Nanobody recognition of phosphoribosyl-AMP cyclohydrolase

The surface that this nanobody covers on phosphoribosyl-AMP cyclohydrolase, a histidine biosynthesis enzyme from Alphaproteobacteria, consists mostly of loops, with a few residues from neighbouring strands. One loop is rich in glycine and polar residues, and another presents proline, cysteine and histidine. All structures and binding outcomes described here are computed predictions, not measurements.

The target sequence is: MDEARDKGLALNPKYDRDGLITAVVTDADSGELLMVAHMNAKALQLTRDTGLAHFWSRSRQSLWKKGETSGHMLKVRDLRIDCDQDAVWVKAVPAGPACHTGARSCFFRRIGPEGLTPVDAAG

The starting nanobody is: QVQLQESGGGLVQPGGSLRLSCAASGFTSSFYPMSWVRQAPGEGREWVSSIIIRNGNTYYADSVKGRFTIARDNVKNTLYLLMDSLKSDDTAVYYCARVDDDREGASWGQGTQVTVSS

The two are predicted to dock like this:
Amino acid sequence: MDEARDKGLALNPKYDRDGLITAVVTDADSGELLMVAHMNAKALQLTRDTGLAHFWSRSRQSLWKKGETSGHMLKVRDLRIDCDQDAVWVKAVPAGPACHTGARSCFFRRIGPEGLTPVDAAG
Amino acid sequence: QVQLQESGGGLVQPGGSLRLSCAASGFTSSFYPMSWVRQAPGEGREWVSSIIIRNGNTYYADSVKGRFTIARDNVKNTLYLLMDSLKSDDTAVYYCARVDDDREGASWGQGTQVTVSS
């Protein structure tokens, strides 16, 4: 099993005990890290079928299409999986800010010795 | 608890114009985006337009770009969708939504019917 997953060409994601795999989303043009979320098998299938990023929300226990309400869709340009198939890399073209706060990336705060400081002039 | 109420829908000929309104009451954070989403009979919901209240940036679906304008009136706490050059394909129930965050759902109004018919 592990050898086939590590060396084979079959898509066989290694879901965790909750049926989830980590999804890392970067801007396809700049490489900027935009967000990290989770996918179950259905979310991954929808992402493949539609070319638009879908995720699973742990807190809502439901599927979620990024941008379904806000319009800030993540159009998939490239979809990769890591060597042991337990993380997915989504290279996306964002239609707008990836964060609902208006920030381009959800990673808009730096952890420093005195707490958090913003890393961009989002506003 | 946010309450959203849409109005302004109706029957209009192709090429006509309508203005939809969405009155928001209750607490209204300036950080959450607001959107118009539509649903034609037998179809899924289709995002139409959004505005980021914090900075005023607006976004449009390709199918409506150049024809629809989203705007807000901060004094009245009202969101508008100005629809010009309407086509039969624009026939749908139009919903106003406030996106609660980028990982969960939204607060929705009850919708207003727009019918474009010759």

Numbering runs sequentially along each chain and follows no antibody scheme. Each design makes one mutation in the current lead, which at first is the starting nanobody.

The first design makes R103→W in CDR3, where the arginine rests against target W64 and hydrogen-bonds to the backbone of target V36. The mutation is predicted to impair binding and is dropped. Tryptophan keeps W64 and reaches target K66, C99, H100 and C106, but loses the hydrogen bond. Its bulky ring may fit poorly in this orientation, despite touching more residues.

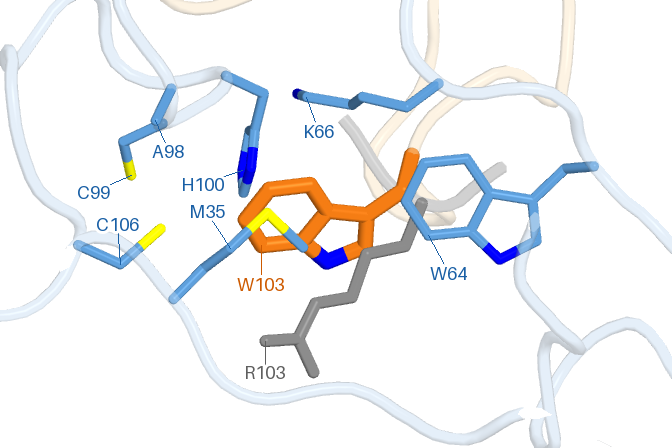
R103→W, with the old side chain in gray, the new one in orange, and target residues including W64, K66 and H100 in blue. Throughout, dashed lines are the polar contacts of just the one model drawn; the text follows the consensus of the predictions, so the two can differ.

S35→T adds a methyl group to a CDR1 serine that hydrogen-bonds to the backbone of target T69. Predicted binding is about the same, so serine stays. Threonine only grazes T69, while the backbone of binder E104 gains a hydrogen bond to that residue, perhaps offsetting the loss.

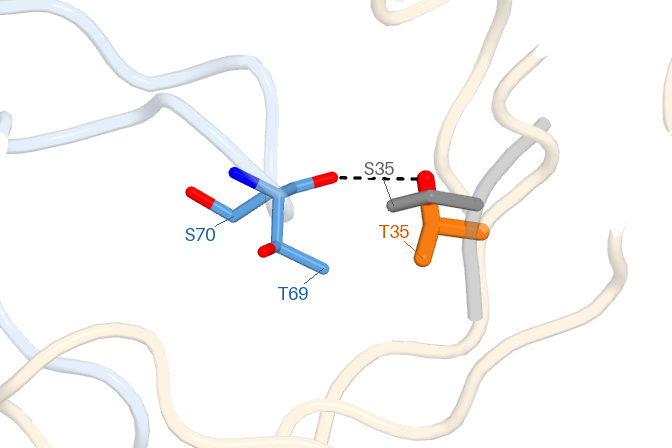
S35→T beside target T69 and S70.

In CDR3, D102→I replaces an aspartate lying against target H100. This design is predicted to improve binding and becomes the current lead. Isoleucine retains H100 and adds target C106, while binder E104 gains contact with target E68 and a backbone hydrogen bond to T69. A hydrocarbon side chain probably suits the histidine and cysteine patch better than a carboxylate, which is costly to remove from water.

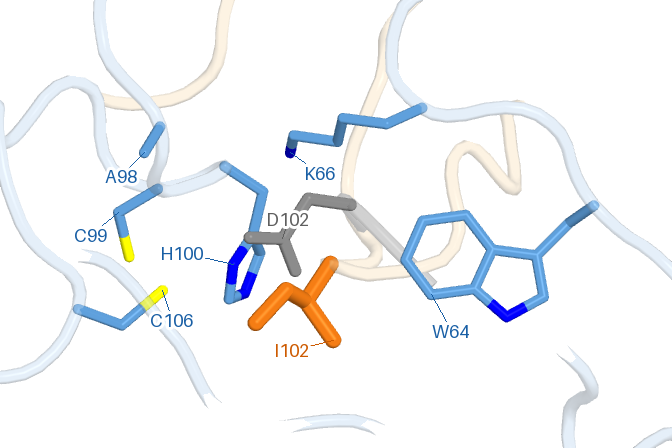
D102→I with target C99, H100 and C106.

R103→Y changes an arginine that now lies against target S57 and W64 and bonds through its own backbone to target R60. The prediction shows little change, and arginine is retained. Tyrosine touches all three residues, suggesting that it can cover much the same surface. Elsewhere, binder Y32 and I102 lose their respective contacts with target T101 and C106.

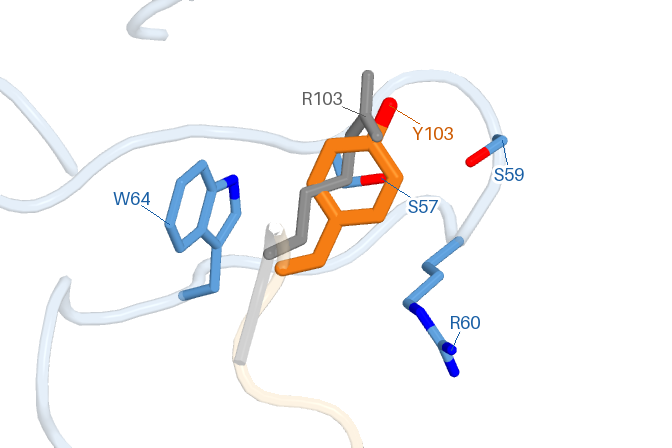
R103→Y near target S57, R60 and W64.

The next design carries E104→H. This CDR3 glutamate contacts target W64 and K66 through E68, forms a salt bridge with K66, and hydrogen-bonds to S70 and to the backbone of G67, T69 and S70. Histidine is predicted to impair binding severely and is rejected. No reliable pose emerges, plausibly because an imidazole can reproduce neither the charge of a carboxylate nor its ability to accept several hydrogen bonds at once.

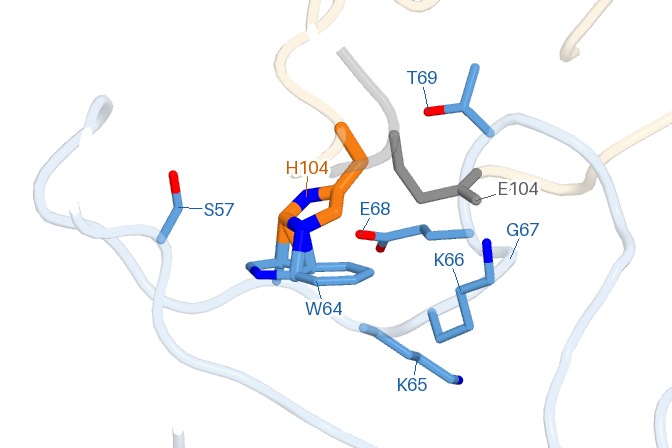
E104→H among target W64, K66, G67, E68 and T69.

N55→Q lengthens a CDR2 side chain that has no consistent contact with the target. Predicted binding improves, and Q55 joins I102 in the current lead. Glutamine hydrogen-bonds to the backbone of target G102, and binder P33 comes against target H72. The extra methylene seems to bring the amide within reach of a partner.

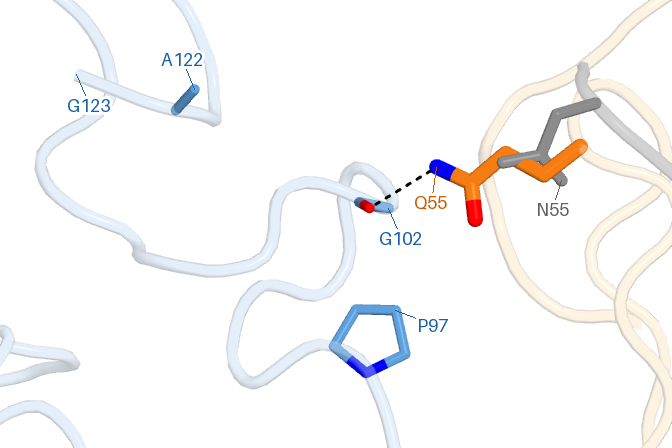
N55→Q with target P97, G102 and G123.

D100→G removes a CDR3 side chain that only brushes target H100. The change is predicted to impair binding greatly, so aspartate remains. The nanobody cannot be placed with confidence, and so faint a contact does not explain why. Glycine may make the loop too flexible to present its neighbours properly.

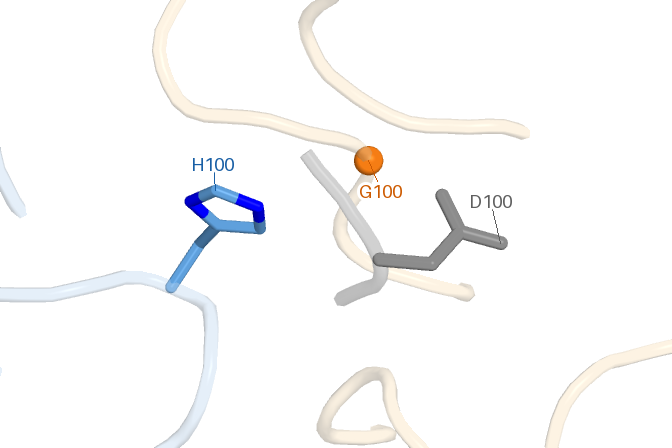
D100→G next to target H100.

I102→L moves the branch point of the side chain that touches target H100 and C106. Modelled binding is essentially unchanged, and the current lead keeps isoleucine. Leucine meets the same two residues, which suggests that nonpolar character matters more here than exact shape.

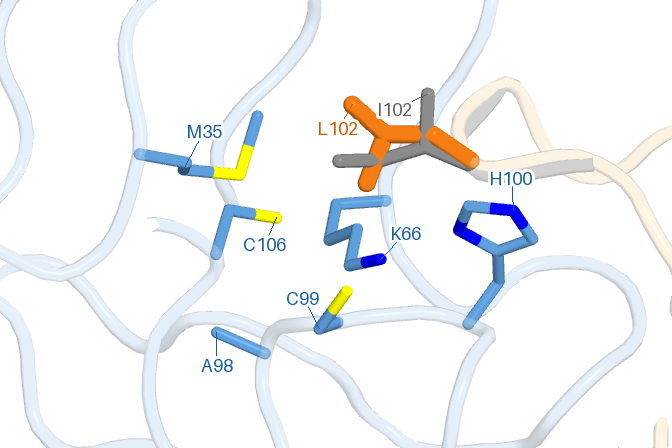
I102→L alongside target C99, H100 and C106.

With R103→G, the binder gives up the side chain resting on target S57 and W64. This is predicted to impair binding and is not carried forward. The backbone hydrogen bond to target R60 survives, but the packing disappears, and among other shifts binder I102 leaves target C106. The backbone bond alone appears insufficient without the surface that arginine or tyrosine provides.

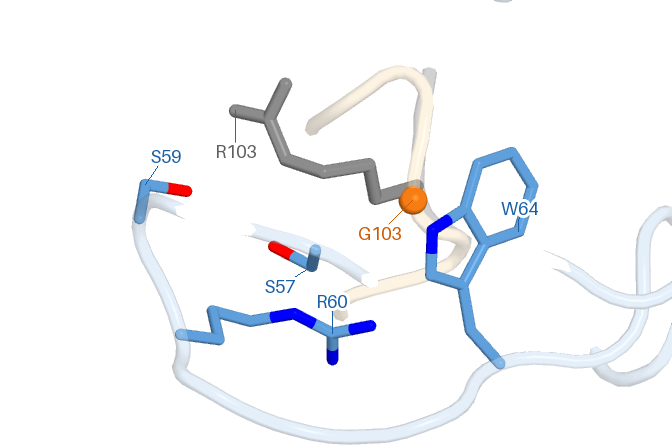
R103→G with target S57, S59, R60 and W64.

S35→K puts a long, charged residue in place of the serine bonded to the backbone of target T69. Predicted binding is sharply impaired, and the design is set aside. There is no dependable pose to inspect, but lysine probably lacks room so close to the target loop.

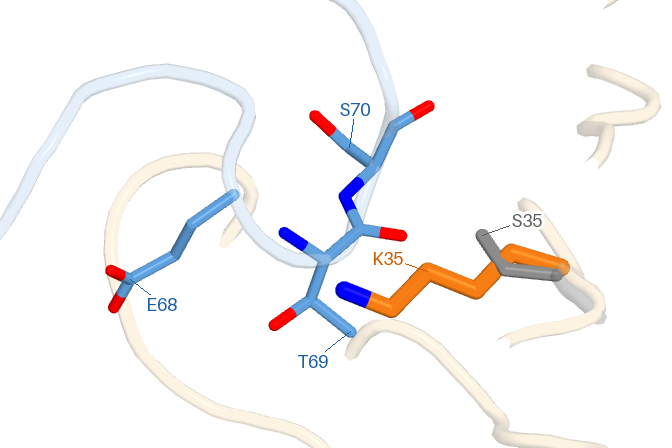
S35→K laid onto the earlier design's pose, with target E68, T69 and S70.

D100→F exchanges the aspartate at the edge of target H100 for an aromatic residue. The predicted effect is negligible, leaving the current lead as it is. Phenylalanine also just skims H100. Binder I102 gains contact with target M35 and a backbone hydrogen bond to H100, while the backbone of binder E104 loses its bond to target T69. Since two very different side chains serve where glycine does not, this position probably supports loop conformation.

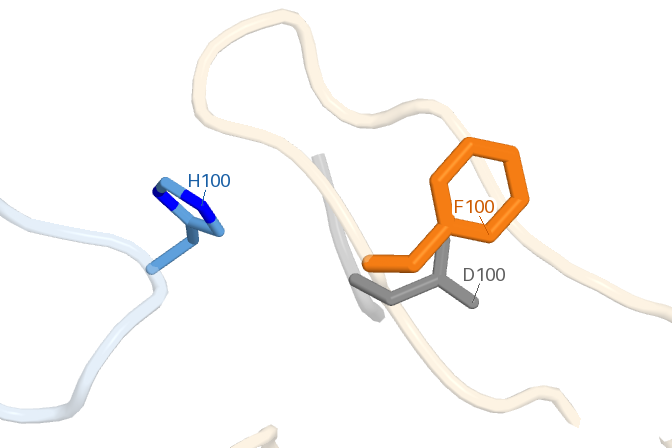
D100→F beside target H100.

S35→G takes away the side chain that hydrogen-bonds to the backbone of target T69. Glycine is predicted to impair binding strongly and is discarded. It makes no lasting target contact, and binder E104 loses a hydrogen bond to the backbone of target E68, although binder D101 and R103 gain interactions with target R60 and S57. Threonine also lacks the T69 bond yet is tolerated, so an unfilled space or looser backbone may be the larger problem.

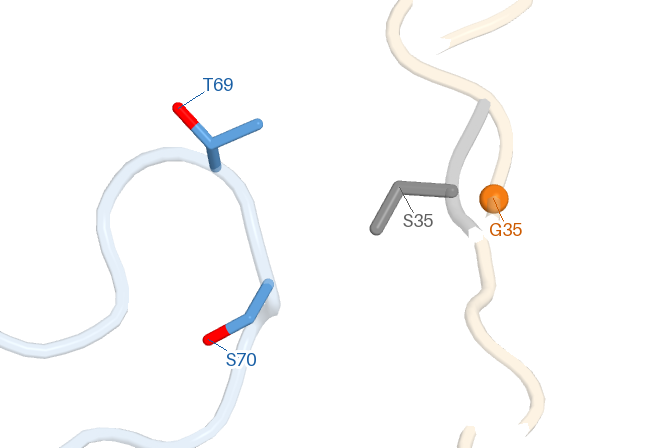
S35→G near target T69 and S70.

E104→S shortens and neutralizes the glutamate that pairs with target K66 and bonds along the backbone from G67 to S70. Binding is heavily impaired in the prediction, so glutamate stays. The complex has no well-defined arrangement. Together with the histidine design, this suggests that polarity alone is inadequate and that the site calls for glutamate's reach and charge.

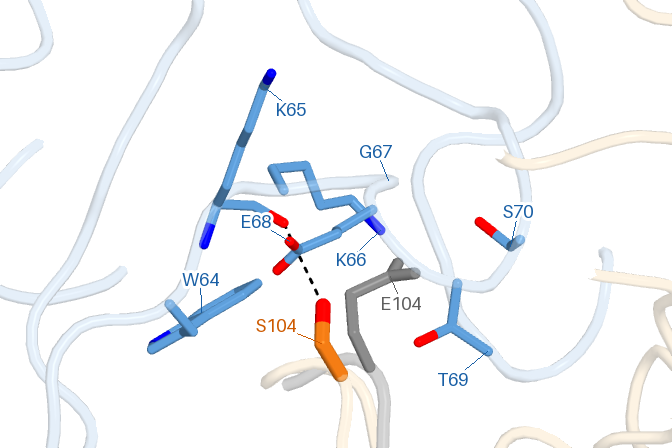
E104→S with target W64 through S70.

In CDR2, Y59→W enlarges an aromatic residue that sits against target H72 and G96. The mutation is predicted to improve binding and enters the current lead. Tryptophan keeps both contacts, extends over target P97 and hydrogen-bonds to the backbone of target A95. Binder P33 also gains target S70, and binder I102 gains target C99 and a backbone bond to H100. The indole likely helps by combining a broad face with a well-placed hydrogen-bond donor.

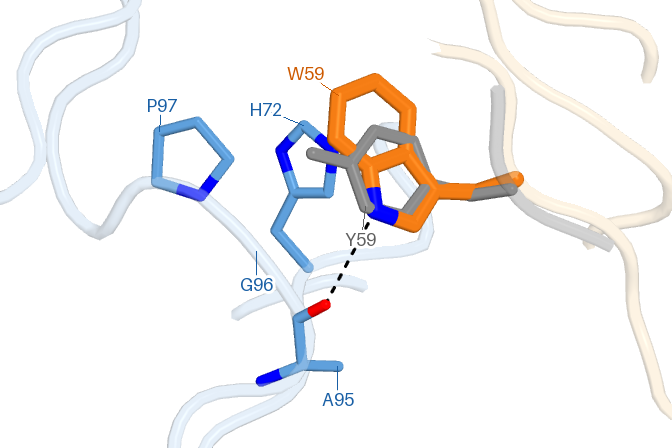
Y59→W with target H72, A95, G96 and P97.

S50→Q replaces a CDR2 serine that hydrogen-bonds to the backbone of target S70. The design is predicted to impair binding severely, and serine is kept. Glutamine touches S70 and bonds to target H72, and binder E104 and A106 gain interactions with target T69. However, the original bond is gone, binder Y32 leaves target H100, and binder P33 leaves S70 and H72. The longer side chain may wedge CDR1 away from the surface.

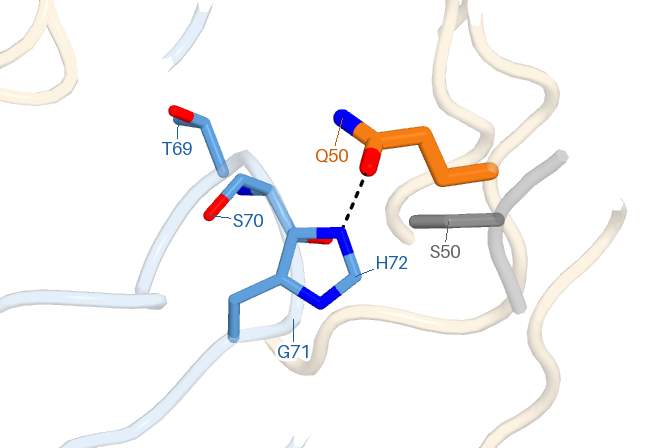
S50→Q beside target T69, S70, G71 and H72.

The best design overall combines D102→I, N55→Q and Y59→W. Its interface is modelled with confidence, and it is predicted to bind far better than the starting nanobody.

Its sequence is: QVQLQESGGGLVQPGGSLRLSCAASGFTSSFYPMSWVRQAPGEGREWVSSIIIRQGNTWYADSVKGRFTIARDNVKNTLYLLMDSLKSDDTAVYYCARVDDIREGASWGQGTQVTVSS

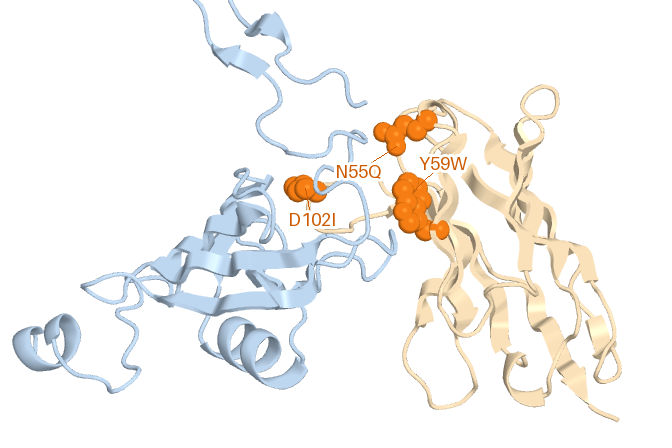
The whole final complex, with the target in pale blue, the binder in pale orange, and the side chains that differ from the start as orange spheres.

Against this target, the predictions favor a polar core built around the loop from K66 to S70. Binder E104 supplies a salt bridge and hydrogen bonds to that loop's backbone, supported by the small serines at binder positions 35 and 50. Framework W47 and W108 also touch the loop, although neither is varied. Around this core, the preferred binder has a branched nonpolar residue at 102 against target H100 and C106, tryptophan at 59 over target H72, G96 and P97, and glutamine at 55 to reach the backbone of target G102. Arginine or tyrosine at 103 covers target S57 and W64.

The predictions argue against replacing binder E104, placing long side chains at 35 or 50, using tryptophan at 103, or introducing glycine at 35, 100 or 103. Added contacts appear useful only when the rest of the interface can accommodate them.